Scientist: A tyrosine stands out at this site, sitting on a target strand with binder side chains gathered around its ring. It belongs to a Streptomyces protein of peptidase inhibitor family I36, and the binder is a 64-residue minibinder.

Target: MTSAKASGELSPTAAGDCVYGWVCLWENGDFTGRRLQWSAKGTKQLGDWDFRDKASAGCVNRNLGGALVHDARTGLPDPYMALANGYCYKFIDTSYPTGGSFNDKADYLEM

Starting binder: QIKILDVLIQPAESFKGESQINFVIRFEKDGEEYLLIFVFEKDKNGNLKYEKYDLYNLEGPSLQ

Backbone model:
């Protein structure tokens, strides 16, 4: 079995589609729409996949370790969320430091 | 010596959609940054029940 599915093709996208071994981000807060996923450690620049300002949900399903998702800001500290291994997050549910939420803010991910 | 860098409270959910709240402590020890995450599950009455903690080093190579 593949550990991932192409988003929007074979079945409704859900948090369960983030199978073991992967960190997943979704375009929509209900775990639907375009899904990106990674298994290797390192920094993932979401702009490389045309996904800046689009991430609305994320799950971590690794053997070990979590992930950080960051908003890059020029001349200011980069706000972030910490995604714990084994859990999912709707980014609209987490407050952004200057108001609003982390929905549609993420610019890069570290894992 | 431990230096606290950040403390966050983040709503979360299990892969089955069960409500969780994470208390996240980001700290530095011996030049390494760590992420300590306490996970609480909400019961049907809204009470928090401690589930587990996780500890990571996310600024360097992946832990183990």
């Amino acid at each position: 079995m593949t550990s991932a599915k192409a988003s929007g093709e074979l079945s409704p996208t859900a948090a369960g589609d983030c199978v073991y071994g992967w960190v997943c981000l979704w375009e929509n807060g209900d775990f639907t729409g375009r899904r990106l996923q990674w298994s290797a450690k390192g920094t993932k620049q979401l702009g490389d996949w045309d996904f800046r300002d689009k991430a609305s949900a994320g799950c971590v399903n690794r053997n070990l370790g979590g992930a950080l998702v960051h908003d890059a800001r020029t001349g200011l500290p980069d706000p972030y969320m910490a995604l714990a291994n084994g859990y999912c997050y709707k980014f609209i549910d987490t407050s952004y430091p200057t108001g609003g939420s982390f929905n549609d803010k993420a610019d890069y991910l570290e894992m | 010596q431990i230096k606290i860098l950040d403390v966050l409270i983040q709503p979360a959910e299990s892969f089955k959609g069960e409500s969780q709240i994470n208390f996240v402590i980001r700290f530095e020890k011996d030049g390494e940054e760590y992420l300590l995450i306490f996970v609480f599950e909400k019961d049907k009455n809204g009470n928090l029940k401690y589930e587990k903690y996780d500890l990571y080093n996310l600024e360097g190579p992946s832990l183990q």

Colleague: That is target Y87. The binder's first strand runs past target Y80 and Y89, while its other strands cover the surface from target Y87 to the loop at G65 and G66. All structures and binding outcomes here come from computation, and none is measured.

Scientist: What does L8K do in the binder's first strand?

Colleague: The mutant is expected to be a stronger binder and becomes the baseline. Leucine only rests against target Y80. Lysine keeps that contact and adds a hydrogen bond to the Y80 backbone, probably because its long chain can lie along the ring while presenting a donor at the tip.

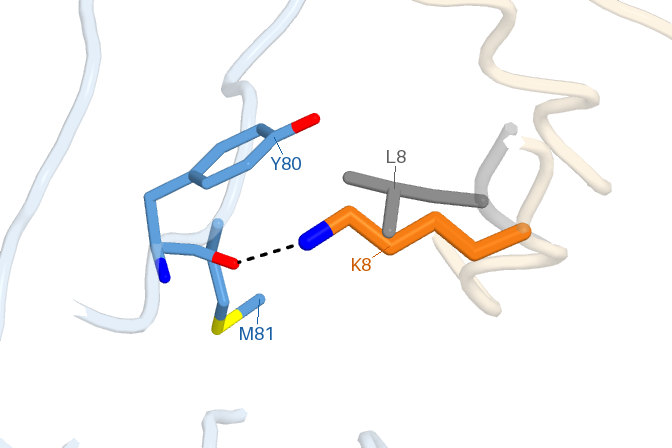
L8K beside target Y80 and M81, with the old side chain gray, the new one orange and target residues blue. These views use one predicted model apiece and draw its polar contacts as dashes; some don't hold up in repeat predictions, and the text doesn't count them.

Scientist: And N22I+S62L?

Colleague: This is expected to be a stronger binder too, so both mutations stay. On the second strand, isoleucine gives up asparagine's hydrogen bond to target Y89 but still packs there. Binder loop residue 62 goes from grazing target K41 to having no lasting contact. The pose also moves, and neither mutation can be credited alone.

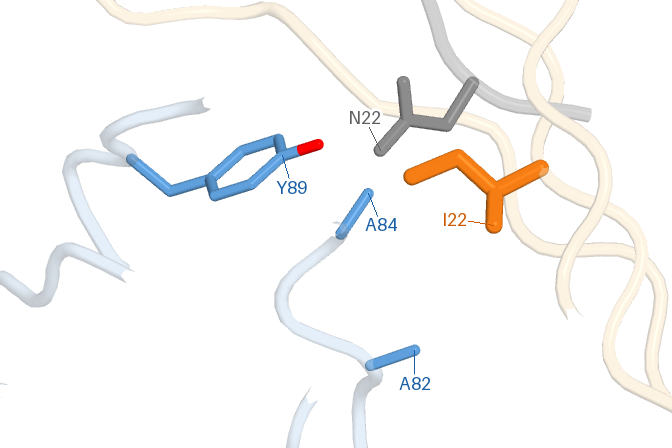
N22I with target A82, A84 and Y89.

Scientist: What about F15Q, in the loop after the first strand?

Colleague: It is expected to be a stronger binder and is carried forward. Glutamine keeps phenylalanine's packing on target F31 and C88 and its backbone hydrogen bond with C88, losing only the contact with target K90. The contacts don't explain the gain.

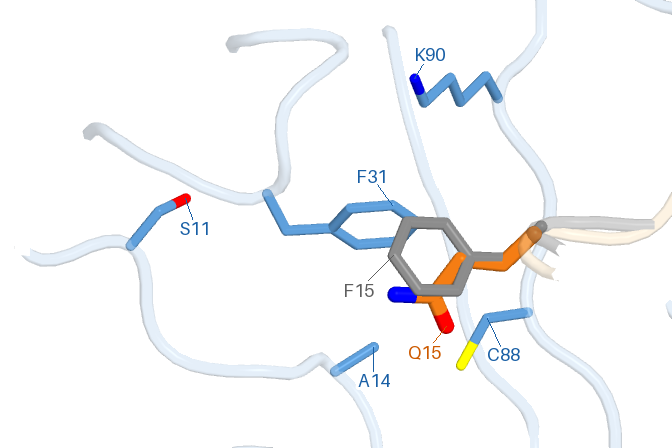
F15Q near target F31, C88 and K90.

Scientist: How does R26A+E41M fare?

Colleague: That mutant is expected to be a weaker binder, so the baseline stands. Binder R26 lies against target L68 and Y80, which alanine is too short to reach. On the third strand, methionine replaces glutamate's hydrogen bond to target Y87 with simple packing. Either loss could matter.

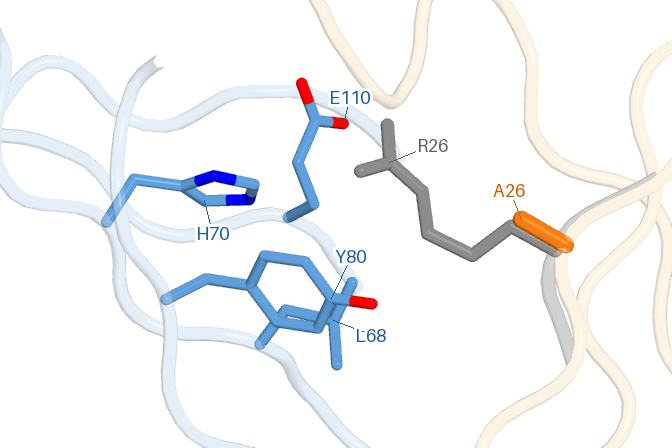
R26A with target L68, Y80 and E110.

Scientist: And Q10D+L35I?

Colleague: It is expected to be a much weaker binder and is dropped. Binder Q10 touches target M81, A82 and T94 and hydrogen bonds to the A82 backbone. Aspartate, shorter and unable to donate that bond, merely brushes target Y80. Isoleucine at 35 still meets target L68, so position 10 is the likelier cause, though it isn't isolated.

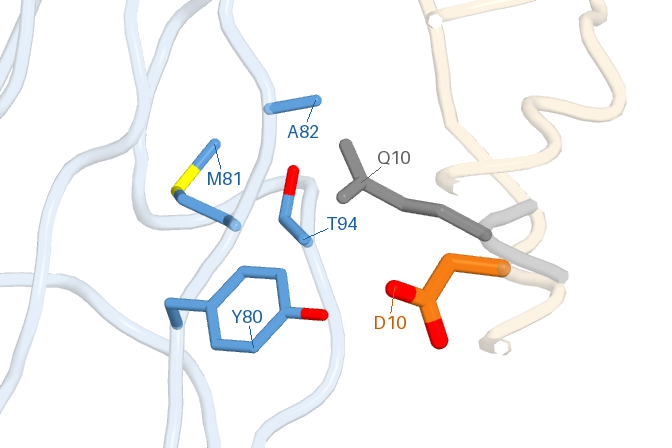
Q10D among target Y80, M81, A82 and T94.

Scientist: What happens with P61E, in the binder's last loop?

Colleague: The mutant is expected to be a stronger binder and takes over as the baseline. Proline has no stable contact, whereas glutamate forms a salt bridge with target K41. The pose shifts as well: binder P11 meets target D93, and binder E13 packs on target F31 and pairs backbones with C88. The benefit may come from the charge pair, the new seating or both.

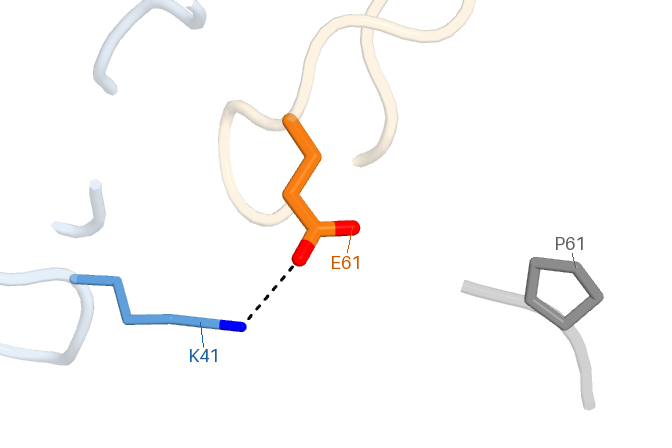
P61E and target K41, with the old binder overlaid on the new pose.

Scientist: What about L58P in the same loop?

Colleague: This one is expected to be a far weaker binder, and leucine stays. Leucine only skims target L68 and E110. Proline packs on target M111 and makes a backbone hydrogen bond with target G42, but the binder moves, and those contacts of its P11 and E13 disappear. Proline's restricted backbone may reshape the loop at the expense of the first strand.

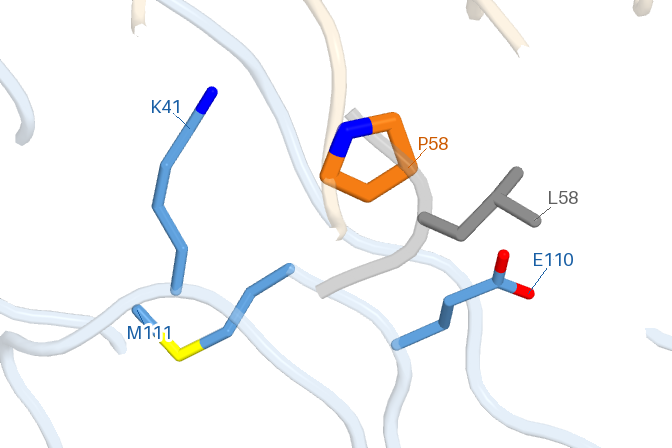
L58P near target K41, E110 and M111, with the old binder overlaid on the new pose.

Scientist: And L58I+G60S?

Colleague: It is expected to be a weaker binder, so neither mutation is kept. Isoleucine packs against target L68, E110 and M111, but serine loses the backbone hydrogen bond that glycine makes with target G66. The pose shifts, again costing the binder's P11 and E13 contacts. Glycine may allow a bend that serine disfavors, although position 58 could also be responsible.

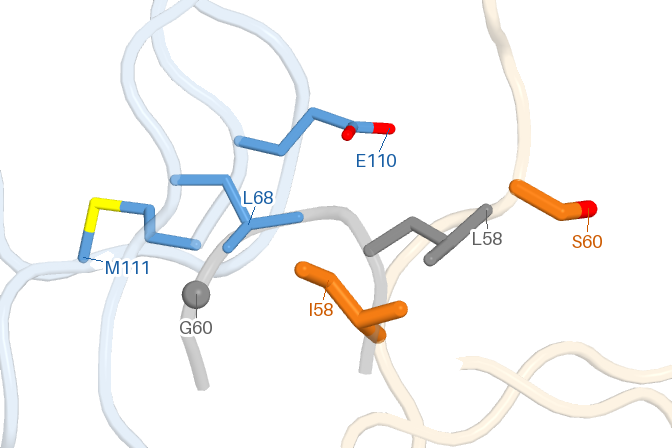
L58I+G60S near target L68, E110 and M111, with the old binder overlaid on the new pose.

Scientist: What does R26K do on the second strand?

Colleague: It is expected to be an equally strong binder, and the baseline keeps arginine. Both long, positive side chains lie against target Y80, so arginine's particular head group seems unnecessary.

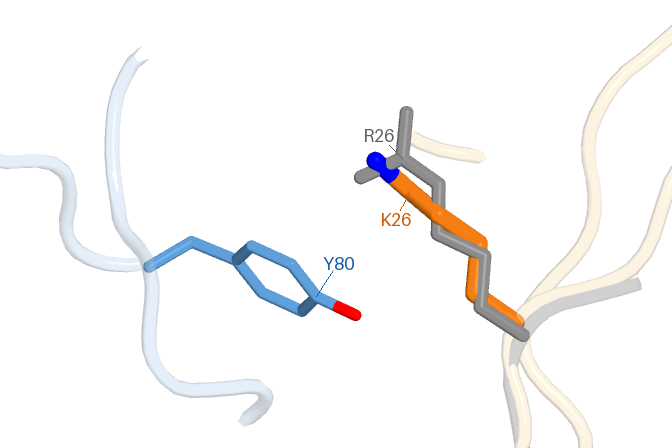
R26K beside target Y80.

Scientist: How about Q15I+I37W?

Colleague: The mutant is expected to be a much weaker binder and is set aside. In the current pose, binder Q15 hydrogen bonds to the backbone of target A15 and C18. Isoleucine instead touches target N61 and G86, with a backbone bond to G86. On the third strand, tryptophan spreads from target A84 onto G66, A82 and L83, while binder Y56 loses its contact with G66. Crowding is plausible, but so is a cost from the lost polar bonds.

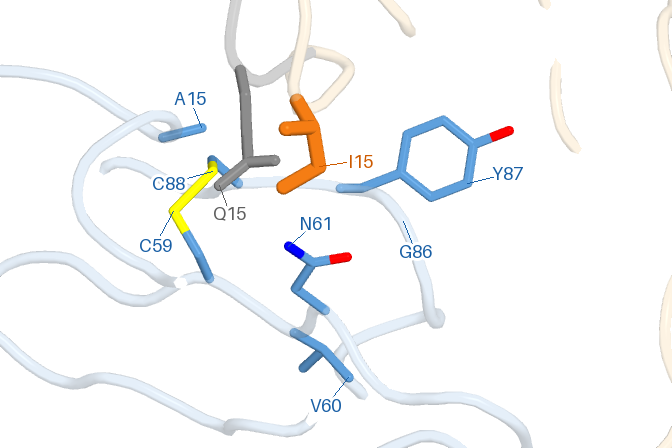
Q15I near target A15, N61, G86 and C88.

Scientist: And Y56R, on the fourth strand?

Colleague: It is expected to be a far weaker binder, so tyrosine remains. The tyrosine covers target G65, G66 and A84 and hydrogen bonds to the backbone of target N85. With arginine, the prediction finds no reliable placement for the binder. Glycines leave their backbone exposed, which probably suits a flat ring better than a flexible, charged chain.

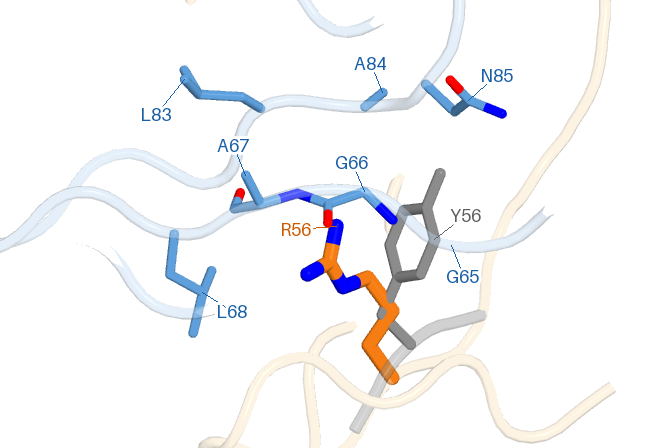
Y56R with target G65, G66, A84 and N85.

Scientist: What about Y56W?

Colleague: That is expected to be a weaker binder and isn't kept. Tryptophan still covers target G65 and G66 but loses the A84 contact and the N85 bond. The pose moves, giving up the binder's P11 and E13 contacts. A ring alone seems insufficient, with tyrosine's size and hydroxyl likely to matter too.

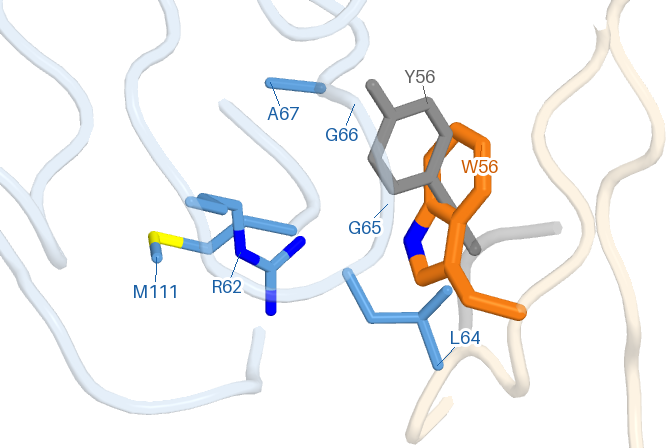
Y56W near target L64, G65 and G66, with the old binder overlaid on the new pose.

Scientist: What does I22H do?

Colleague: This mutant is expected to be a stronger binder and is the new baseline. Histidine keeps isoleucine's packing on target Y87 and Y89 and adds a hydrogen bond to Y89. A polar ring plausibly combines what isoleucine and the original asparagine each offer. Binder L35 and I37 also gain contact with target A82, while binder Q15 lets go of target A15 and C18.

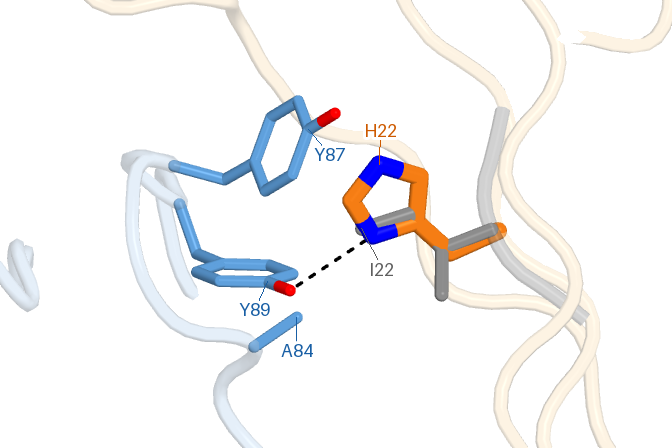
I22H with target A84, Y87 and Y89.

Scientist: And E13K, in the first strand?

Colleague: It is expected to be neither a stronger nor a weaker binder, so glutamate stays. The salt bridge to target K90 goes, but the backbone hydrogen bond with target C88 survives. Since even a charge reversal is tolerated, that salt bridge probably contributes little.

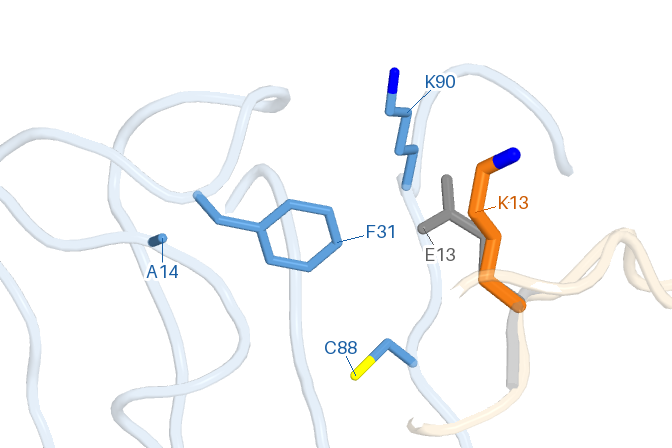
E13K near target F31, C88 and K90.

Scientist: How does Q15F+Q20Y compare?

Colleague: The mutant is expected to be about as strong a binder as the baseline, which stands. Phenylalanine trades glutamine's current hydrogen bond to target N61 for wider packing, including target A15, V60 and C88. On the second strand, tyrosine rests on target Y87 as glutamine does. The extra contact brings no predicted net gain.

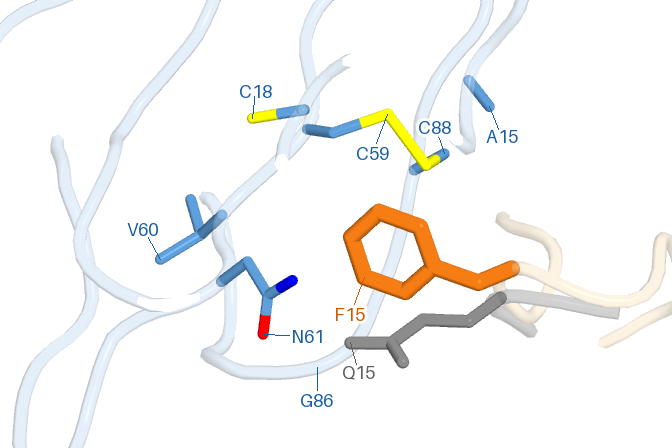
Q15F among target A15, V60, N61, G86 and C88.

Scientist: And E13F+Q15F?

Colleague: This is also expected to be a comparable binder, and it isn't adopted. Phenylalanine at 13 packs on target K90 in place of the salt bridge and retains the backbone bond to C88. Position 15 again swaps its hydrogen bond for packing. Glutamine's earlier predicted advantage there may depend on the pose or the accompanying mutations.

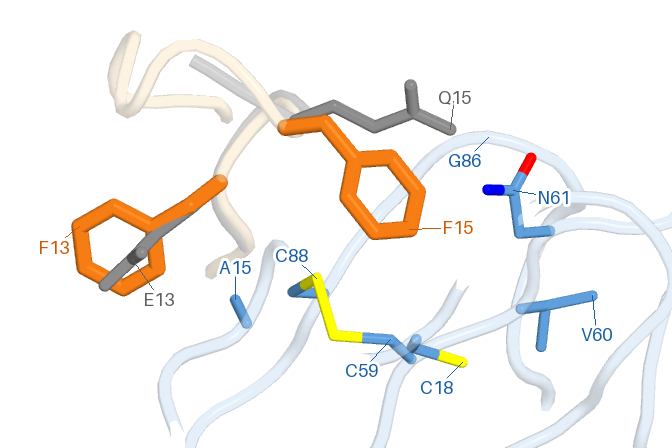
E13F+Q15F near target A15, V60, N61, G86 and C88.

Scientist: What about E13F+Q20Y?

Colleague: It is expected to be a similarly strong binder, leaving the baseline unchanged. The new rings lie against target K90 and Y87, respectively, and the backbone bond to target C88 persists. That fits position 13 contributing mainly through its backbone.

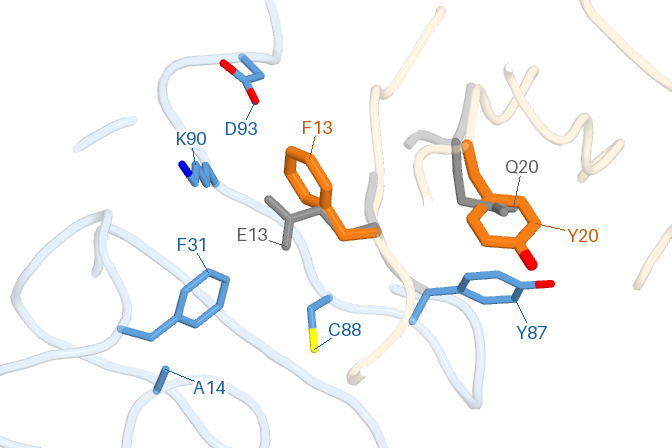
E13F+Q20Y near target Y87, C88 and K90.

Scientist: And Q10F+H22M?

Colleague: That mutant is expected to be a much weaker binder and is discarded. In the baseline, binder Q10 packs on target M81 and Y89 and bonds to the A82 backbone, while binder H22 meets both Y87 and Y89. Neither replacement side chain can supply the original hydrogen bond, and the complex has no dependable predicted pose. The two effects can't be separated.

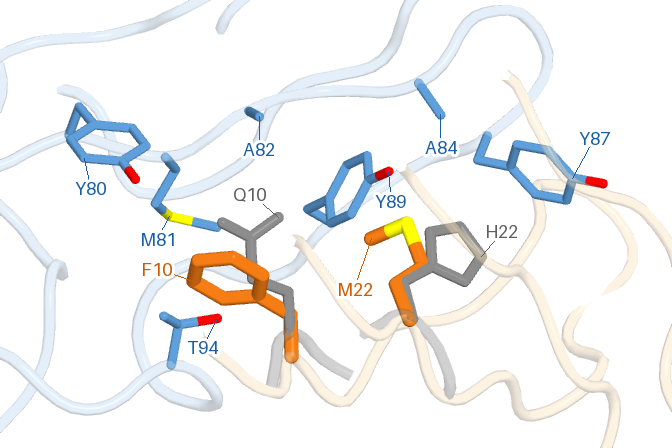
Q10F+H22M near target M81, A82, Y87 and Y89, with the mutant overlaid on the baseline pose.

Scientist: Which design comes out best overall?

Colleague: The one carrying L8K+F15Q+N22H+P61E+S62L. It is expected to be a much stronger binder than the starting design, and its interface is predicted with confidence.

Final binder: QIKILDVKIQPAESQKGESQIHFVIRFEKDGEEYLLIFVFEKDKNGNLKYEKYDLYNLEGELLQ

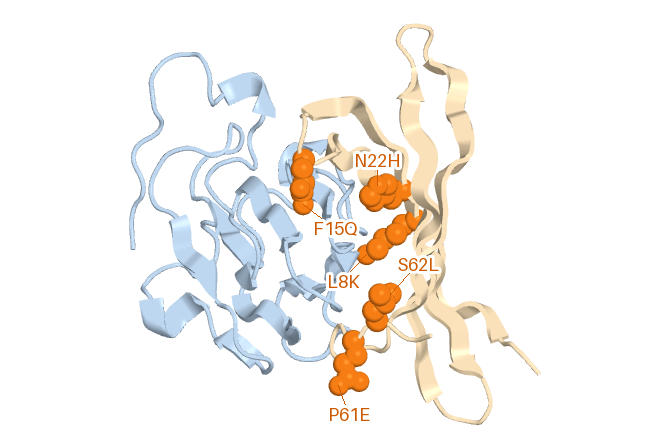
The final complex, with the target pale blue, the binder pale orange and side chains that differ from the start as orange spheres.

Scientist: So what does this target want from a binder?

Colleague: The predictions favor side chains that both pack and hydrogen bond. That means lysine at binder position 8 against target Y80, histidine at 22 against target Y87 and Y89, and tyrosine at 56 over target G65 and G66, reaching the N85 backbone. Glutamine at 10, bonded to the target A82 backbone, also looks worth keeping, though it only changes in paired mutations.

Binder position 26 takes either arginine or lysine against target Y80. Glutamate is favored over proline at 61, although its salt bridge isn't among the final design's contacts. Position 13 tolerates varied side chains while its backbone pairs with target C88, and aromatics at 15 and 20 bring no predicted gain in the combinations tried.

The predictions argue against arginine or tryptophan at binder position 56 and proline at 58. Less certainly, they disfavor shortening 26, enlarging 37 or replacing the glycine at 60. New local contacts are not expected to help when they come with a shift that unseats the binder's first strand.